Scientist: The target is a DUF3108 domain-containing protein from Chloroflexota, and the binder is a 66-residue minibinder.

Target sequence: MRKIAELAGAALAWRQPSMSAEYELLAGGELAATLRFRSAWGSLATAESADGCWTFKRVGFWQTRVTVRRCEADEDIAEYKHNTWSGGGTLTLAGGREYQASTNLWQTEMTIAAGGEPLLRYRNDGVLRLSGSMEILPDAARLPELPWMAMFGWYLVVMMYRDAGTVAATTVATIGS

Starting binder: LAIIIRMLQFIAVKGNNIIDYYYDRAYAAAGGDDDDDYYYNEYEPITASDIRIYLRFVEYVIRLIL

A model of the two together, with the target as the first chain:
């Protein structure tokens, strides 16, 4: 598998190969990374690439957060704080560096940026199985955190997709009553 | 319209936070790994008051749609 930084400029696609909570990053049809949830009901996920292994976990109720850790570690290397009303949030690294995640109203596009400079872009689609694309922008290719941050962005897309499924089910039940 | 969409997204996120919270407890009870990562979450449990407030908001939004 190729390292994530080597994929800048490549055609990058995220796929859900089955109905399971497992996602694959493909670069030119070749597997480059995986994002695996422990189950469809929980938010713990393991992200793996040639660069390493990380975990993501959504926590909190009124203040929704996501932790980023190395596999088998109990210390956060980063924390994401979500603003449910805006649809985006702030990713803060242990060293104090910050990134911003933002989405459109319909949550079909997502961008991770620093200081207004976009670094990673995601577009998603799919009805029964989630799929999408990712773009690694030139300034992102140099970042030491790029490998896990690229997979973290897709983790956020997956969580928004699961949230949207809940909204759709609630809306249909309410209107159809 | 945009405000209603944001309210529905809020309901969904908080609802899934509840599901996630109780799933983690059930996973541990079923003999899952006792790794701190499986129990690591906020140190604040979801209280009956939290759920009651959430359900009042859900009812309010349903009344707006209907």
């Amino acid at each position: 598998m190729r390292k994530i930084a080597e994929l800048a400029g490549a055609a990058l696609a995220w796929r859900q190969p089955s109905m399971s909570a497992e996602y694959e990053l493909l670069a030119g049809g070749e597997l480059a990374a995986t994002l695996r949830f422990r189950s469809a009901w929980g938010s713990l996920a393991t992200a793996e690439s040639a660069d390493g292994c990380w975990t993501f976990k959504r926590v909190g109720f009124w203040q929704t957060r996501v932790t980023v850790r190395r596999c088998e570690a109990d210390e956060d290397i980063a924390e994401y704080k979500h603003n449910t009303w805006s649809g985006g949030g702030t990713l803060t690294l242990a060293g104090g560096r910050e990134y911003q995640a933002s989405t459109n109203l319909w949550q079909t596009e997502m961008t991770i940026a620093a200081g207004g400079e976009p670094l990673l872009r995601y577009r998603n689609d799919g009805v029964l199985r989630l799929s999408g694309s990712m773009e690694i922008l030139p300034d992102a290719a140099r970042l030491p955190e790029l490998p896990w941050m690229a997979m973290f962005g897709w983790y956020l897309v997956v969580m928004m997709y699961r949230d949207a499924g809940t909204v759709a089910a609630t809306t249909v039940a309410t209107i159809g009553s | 319209l945009a405000i209603i969409i944001r309210m529905l997204q809020f309901i969904a996120v908080k609802g899934n936070n509840i599901i996630d919270y109780y799933y983690d407890r059930a996973y541990a009870a079923a003999g899952g790994d006792d790794d701190d990562d499986y129990y690591y979450n906020e140190y604040e449990p979801i209280t009956a008051s939290d759920i009651r407030i959430y359900l009042r908001f859900v009812e309010y939004v349903i009344r707006l749609i209907l």

Where does it sit?

Colleague: Its first helix runs past the target's aromatic loop residues Trp41, Phe61, Trp62 and Trp85, with charged Lys57, Arg58 and Asp163 also lining the site. All the structures and binding effects here come from computation, not measurement.

Scientist: What happens on changing the binder's lysine 14 to isoleucine?

Colleague: Predicted affinity is about the same, so the starting design remains our baseline. Isoleucine still rests against the target's Phe61 and Trp62 but gives up lysine's hydrogen bonds to their backbone and to Thr64. New hydrogen bonds elsewhere may compensate.

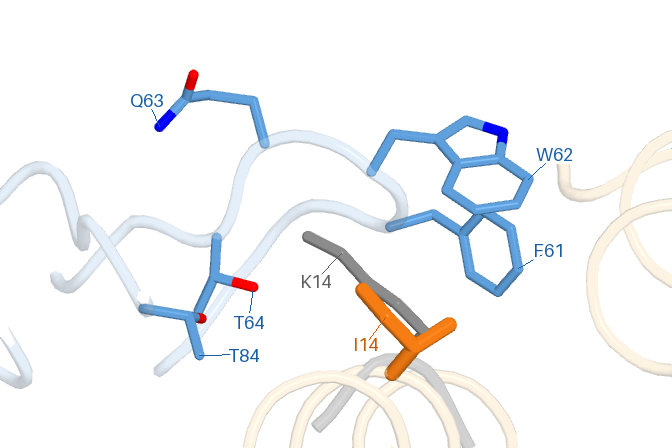
Lysine 14 (gray) to isoleucine (orange), with target residues including Phe61, Trp62 and Thr64 in blue. Only one of the repeated predictions is pictured each time, with dashes for its possible hydrogen bonds; a bond that most other predictions lack is treated as absent in the text.

Scientist: And isoleucine 46 to leucine?

Colleague: Computed binding holds steady, and the baseline stays. Either side chain in this binder loop lies against the target's Phe61, so the two isomers seem interchangeable.

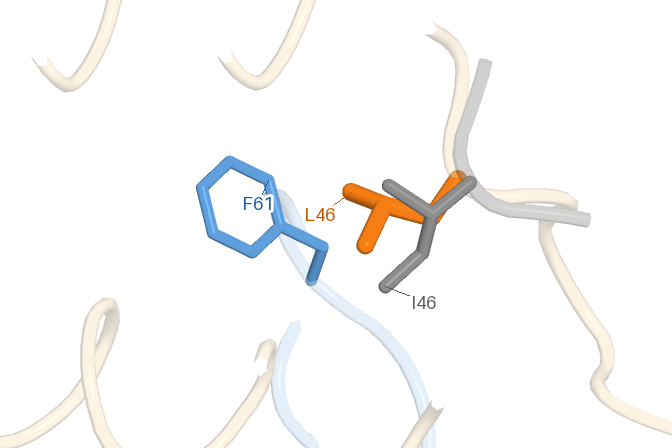
Isoleucine 46 to leucine, beside target Phe61.

Scientist: What about phenylalanine 10 to isoleucine, valine 13 to lysine, aspartate 20 to tryptophan and tyrosine 54 to methionine?

Colleague: That mutant underperforms in silico and is dropped. Binder Lys13 gains a salt bridge to target Asp163 but sits near positive Arg58, while binder Ile10 loses the target's Trp62. These costs may outweigh the tryptophan's new contacts with target Trp41 and Met159, though no change is isolated.

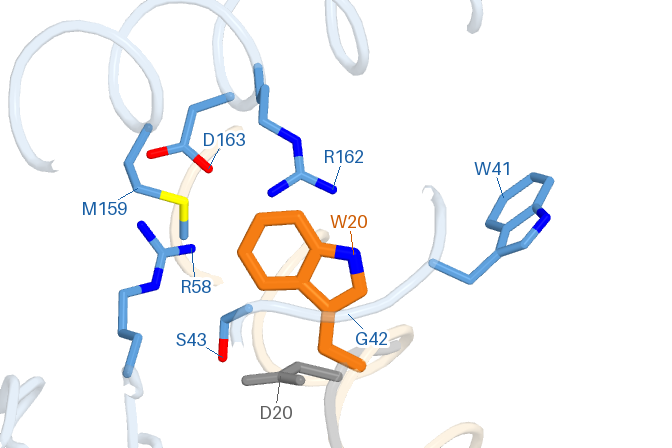
Aspartate 20 to tryptophan, near target Trp41, Arg58 and Met159.

Scientist: Alanine 2 to glutamate, asparagine 17 to aspartate, aspartate 37 to lysine and glutamate 42 to lysine?

Colleague: Predicted affinity hardly moves, so none is kept. Binder Asp17 forms a salt bridge with target Arg58 but loses asparagine's hydrogen bonds to the backbone of Gly60 and Phe61. Binder Lys42 pairs with target Asp76. Gains and losses may cancel.

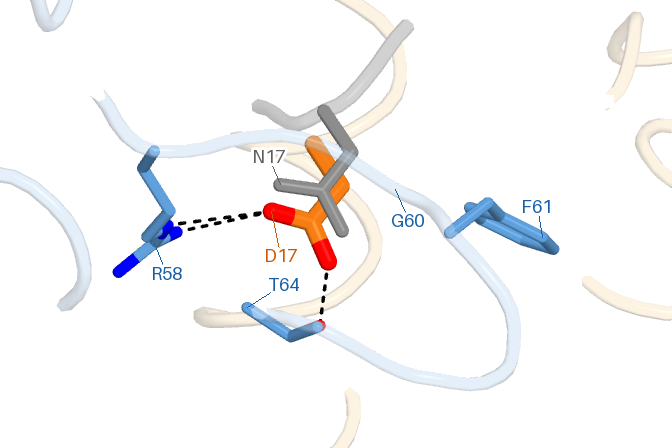
Asparagine 17 to aspartate, among target Arg58, Gly60, Phe61 and Thr64.

Scientist: How about isoleucine 5 to methionine, methionine 7 to aspartate, valine 13 to serine and tyrosine 54 to valine?

Colleague: Computed binding goes down, and the baseline stands. Binder Val13 fits against target Thr64, Thr84 and Asp163, whereas serine only grazes Thr64. That lost packing is a plausible cause, but the other changes could contribute.

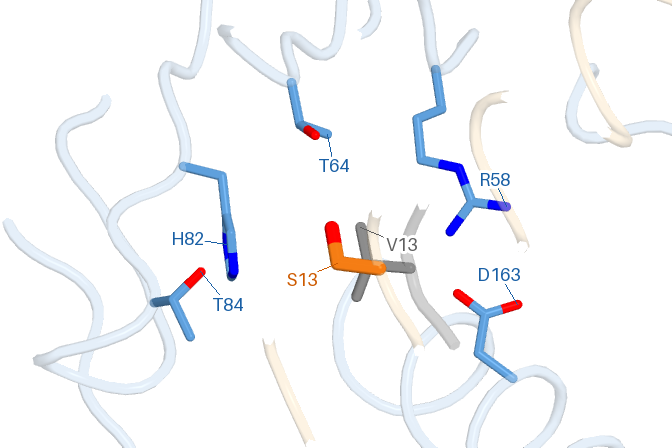
Valine 13 to serine, near target Thr64, Thr84 and Asp163.

Scientist: Aspartate 20 to phenylalanine?

Colleague: Predicted affinity increases, making this the baseline. The aspartate hydrogen-bonds to target Ser43 and pairs with Lys57. Phenylalanine instead spreads across the target's Trp41, Gly42, Ser43 and Met159. Covering this partly nonpolar patch is probably worth more than polar bonds that compete with water.

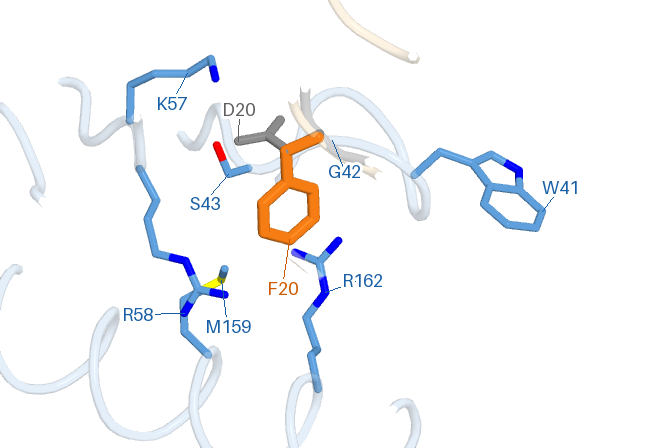
Aspartate 20 to phenylalanine, with target Trp41, Ser43, Lys57 and Met159.

Scientist: And phenylalanine 20 to valine?

Colleague: It performs about equally in silico, so phenylalanine stays. Valine touches target Gly42 and Ser43 without reaching Trp41 or Met159, while binder Ile19 picks up target Thr166. Nonpolar character may matter more here than the ring itself.

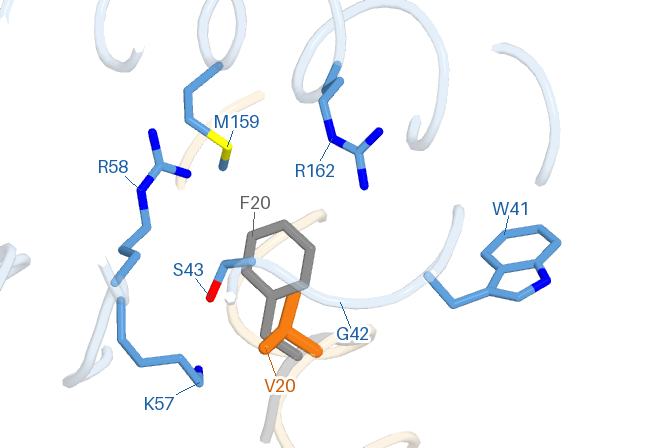
Phenylalanine 20 to valine, with target Trp41, Gly42, Ser43 and Met159.

Scientist: What of arginine 6 to aspartate, asparagine 17 to aspartate, tyrosine 27 to threonine and isoleucine 53 to lysine?

Colleague: Computed binding goes down sharply, and the mutant is discarded. No reliable placement emerges, so its contacts cannot explain the drop. In the baseline, binder Arg6 meets target Trp85, Ser86 and Leu105, and binder Ile53 meets target Trp62, so those interactions are at stake.

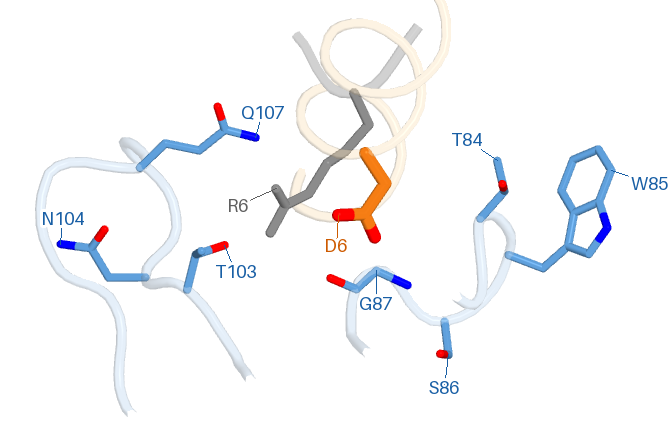
Arginine 6 to aspartate, near target Trp85 and Ser86.

Scientist: Alanine 2 to glutamate, glutamine 9 to arginine, valine 13 to leucine and tyrosine 27 to arginine?

Colleague: This mutant outperforms the baseline in silico, and all four changes carry forward. Binder Arg9 keeps glutamine's hydrogen bond to the backbone of target Leu105 and adds those of Trp85 and Ser86. The larger Leu13 extends the binder's packing to target Arg58 and His82. Either could help, apparently enough to tolerate binder Arg27 beside the like-charged target Arg38, but the credit belongs to the group.

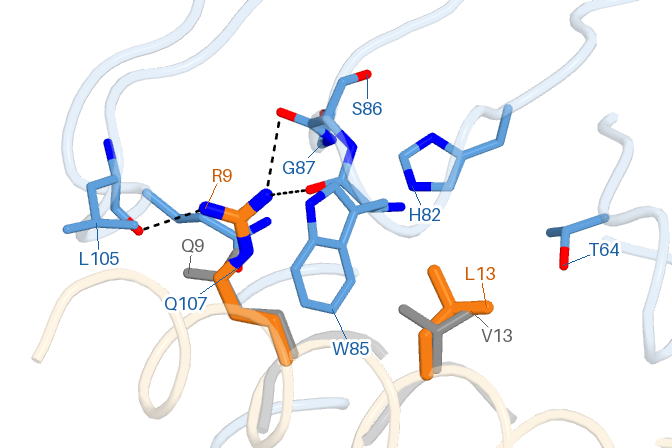
Valine 13 to leucine and glutamine 9 to arginine, with target His82, Trp85, Ser86 and Leu105.

Scientist: How about isoleucine 5 to leucine, asparagine 16 to aspartate, phenylalanine 20 to leucine and tyrosine 39 to glutamine?

Colleague: Predicted affinity decreases greatly, so the baseline holds. Binder Asn16 hydrogen-bonds to target Asp163, and aspartate replaces that bond with neighbouring negative charges. Binder Leu20 also loses target Trp41 and Met159, but valine does so without apparent cost, making repulsion the likelier explanation.

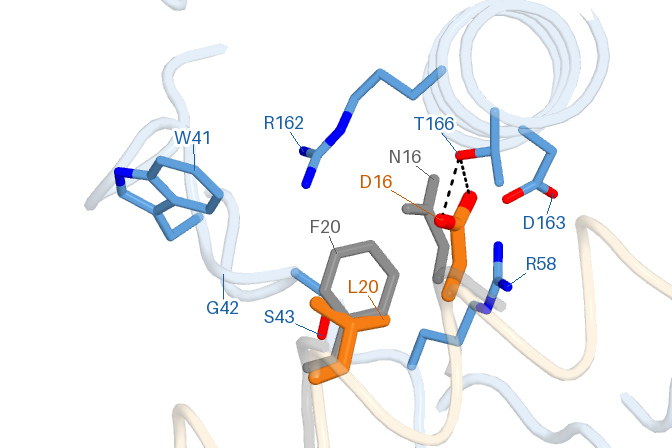
Phenylalanine 20 to leucine and asparagine 16 to aspartate, near target Trp41, Asp163 and Thr166.

Scientist: Glutamate 42 to lysine, by itself?

Colleague: Computed binding goes up, and this becomes the baseline. The glutamate, in the binder's second helix, has no lasting target contact. Lysine forms a salt bridge with target Asp76, leans on Val59 and makes a backbone hydrogen bond to Arg65. Binder Asp35 and Tyr38 also engage target Arg69, suggesting that the matched charge helps seat this helix. Its companions in the earlier mutant may mask the benefit.

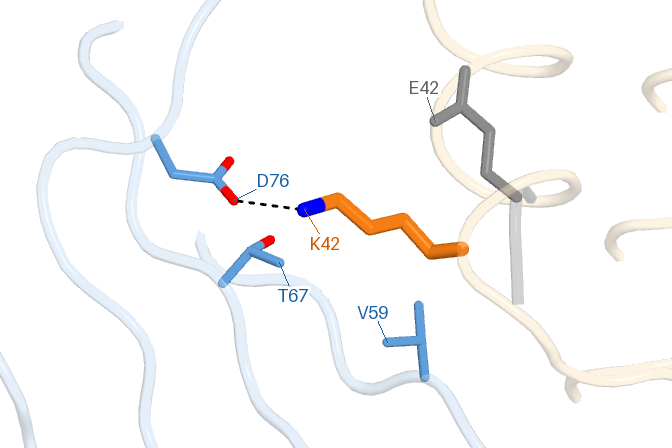
Glutamate 42 to lysine, with target Val59, Thr67 and Asp76.

Scientist: Asparagine 16 to glutamine, isoleucine 19 to phenylalanine, phenylalanine 20 to glutamine and arginine 27 to glutamate?

Colleague: The mutant underperforms by a wide margin in silico and is set aside. Binder Gln16 loses the hydrogen bonds to target Asp163 and Thr166, and binder Gln20 only skims the patch that phenylalanine covers. A new salt bridge from binder Glu27 to target Arg38 evidently cannot compensate.

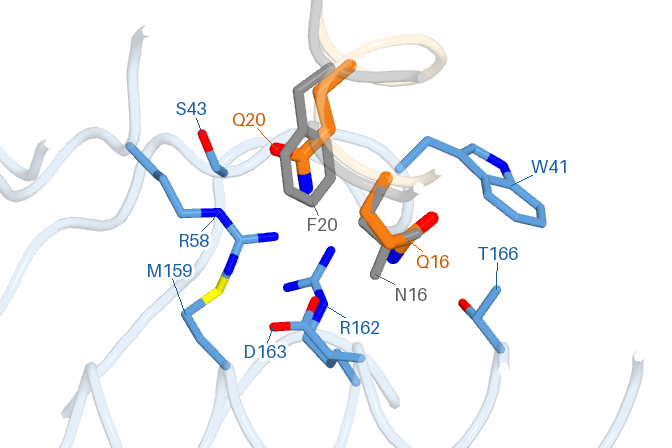
Phenylalanine 20 to glutamine and asparagine 16 to glutamine, near target Trp41, Met159, Asp163 and Thr166.

Scientist: What about arginine 9 to glutamine, asparagine 17 to aspartate, isoleucine 18 to leucine and phenylalanine 20 to aspartate?

Colleague: There is a large decrease in predicted affinity, so nothing is kept. Reverting binder positions 9 and 20 sacrifices bonds to the target backbone at Trp85 and Ser86, along with coverage of Trp41 and Met159. Binder Asp17 again lacks the bonds to target Gly60 and Phe61. The losses probably add up.

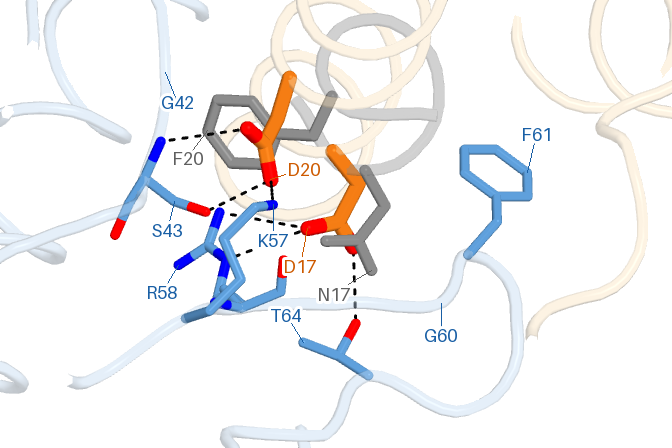
Phenylalanine 20 to aspartate and asparagine 17 to aspartate, with target Ser43, Lys57, Arg58 and Phe61.

Scientist: Isoleucine 5 to phenylalanine, methionine 7 to isoleucine, arginine 9 to serine and phenylalanine 20 to aspartate?

Colleague: Computed binding goes far down, leaving the baseline in place. Serine seems too short to make arginine's hydrogen bonds, binder Ile7 loses touch with target Trp85, and binder Asp20 holds only target Ser43. Their separate costs are unknown.

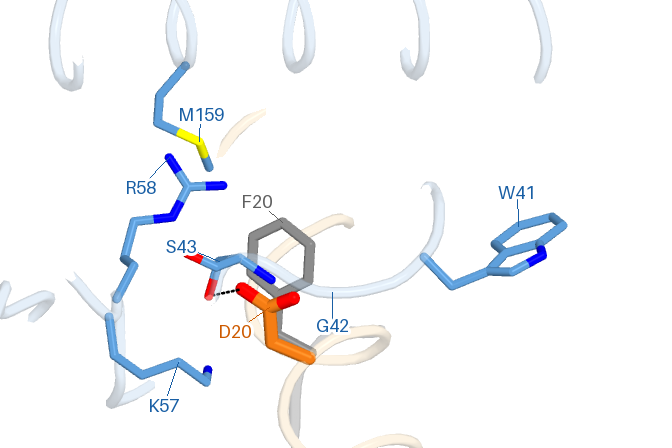
Phenylalanine 20 to aspartate, beside target Trp41, Ser43 and Met159.

Scientist: And asparagine 16 to lysine?

Colleague: Predicted affinity decreases steeply, so asparagine stays. Lysine gains a salt bridge with target Asp163, but loses the hydrogen bond to Thr166 and approaches positive Arg58. The binder shifts, and its Arg9 lets go of target Trp85 and Ser86. With both charges nearby, this spot seems to suit a short, neutral amide.

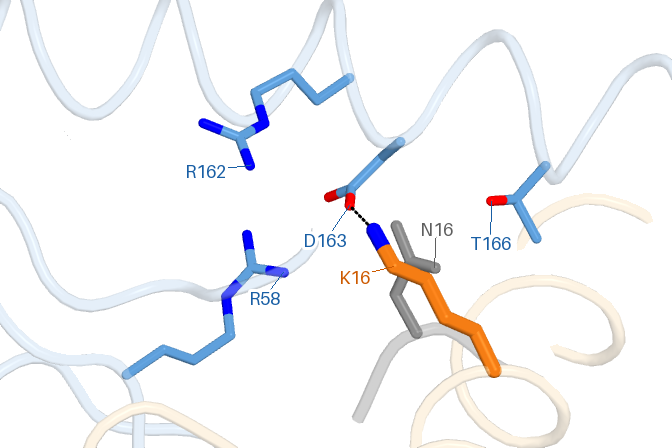
Asparagine 16 to lysine, among target Arg58, Arg162, Asp163 and Thr166.

Scientist: Glutamate 2 to methionine, arginine 9 to glutamate, lysine 14 to leucine and arginine 27 to glycine?

Colleague: In silico it underperforms heavily and is dropped. Glutamate cannot donate arginine's hydrogen bonds to the target backbone, leucine loses lysine's polar contacts, and glycine leaves target Arg38 uncovered. Since isoleucine is tolerated at binder position 14 in the starting design, position 9 is the stronger suspect.

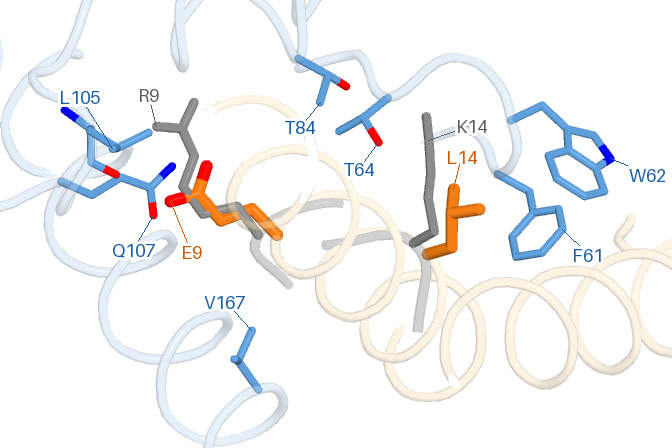
Lysine 14 to leucine and arginine 9 to glutamate, with target Phe61, Trp62, Leu105 and Gln107.

Scientist: What does glutamate 44 to aspartate do?

Colleague: Computed binding is essentially unchanged, and the baseline stays. Neither acid in this binder loop keeps hold of the target, so length probably matters little.

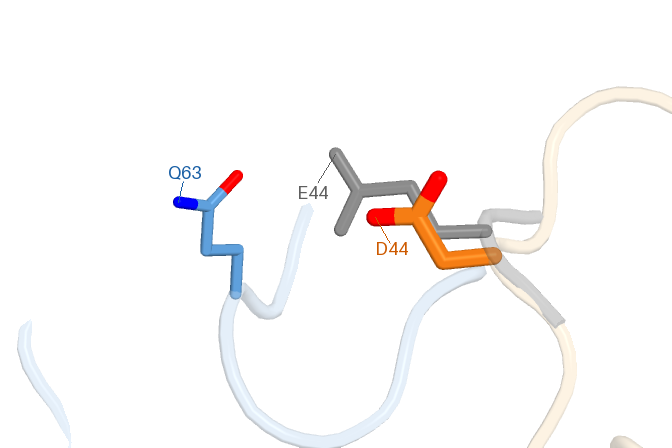
Glutamate 44 to aspartate, with target Gln63.

Scientist: And serine 49 to glutamate?

Colleague: Predicted affinity stays level, so serine remains. This position in the binder's third helix makes no persistent target contact with either side chain.

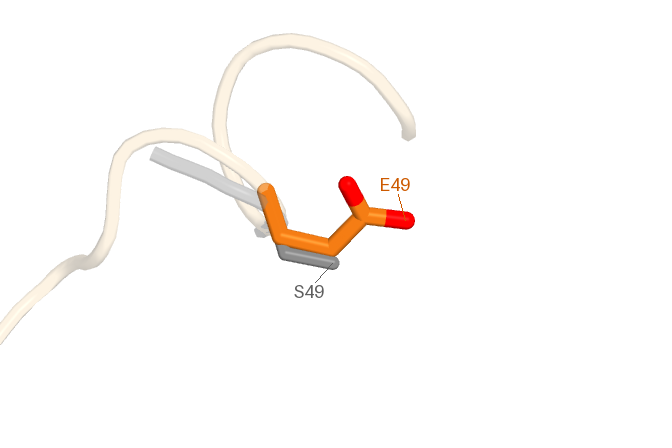
Serine 49 to glutamate, with no target residue close enough to draw.

Scientist: Which design comes out best overall?

Colleague: The current baseline, whose computed binding is far above the start's, with a confidently predicted interface. It carries alanine 2 to glutamate, glutamine 9 to arginine, valine 13 to leucine, aspartate 20 to phenylalanine, tyrosine 27 to arginine and glutamate 42 to lysine.

Its sequence: LEIIIRMLRFIALKGNNIIFYYYDRARAAAGGDDDDDYYYNKYEPITASDIRIYLRFVEYVIRLIL

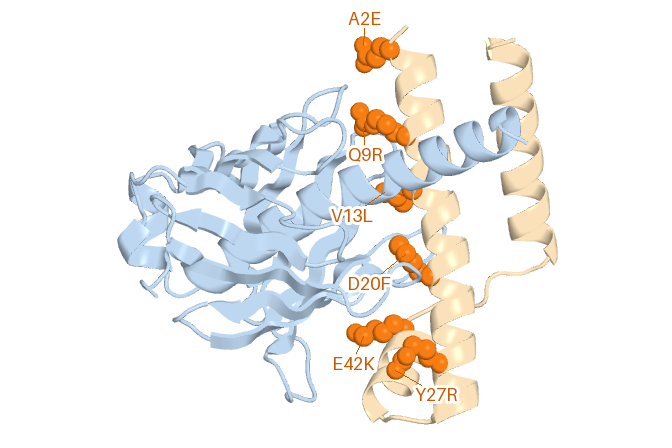
The final complex, with the target pale blue, the binder pale orange and side chains that differ from the start as orange spheres.

Scientist: So what does this target want from a binder?

Colleague: The predictions favor a first helix that mixes packing with well-placed hydrogen bonds, supported by the second helix. Single changes give the clearest evidence. Binder position 20 suits a nonpolar side chain over target Gly42 and Ser43, with phenylalanine and valine about equal. Position 42 suits lysine, facing target Asp76, and position 16 suits asparagine, bonded to target Asp163 and Thr166.

Grouped changes suggest, less firmly, arginine at binder position 9 to reach the target's loop backbone, leucine at 13 to pack near target Thr64 and Thr84, and asparagine at 17. Around them, the binder's Phe10, Lys14, Ile18, Ile46 and third helix cover target Phe61 and Trp62.

The predictions argue against lysine at binder position 16 and aspartate at 20. They probably also disfavor aspartate or glutamine at 16, glutamine at 20, serine or lysine at 13, and short or acidic side chains at 9. A new salt bridge looks most useful where it adds a contact without displacing existing packing or hydrogen bonds.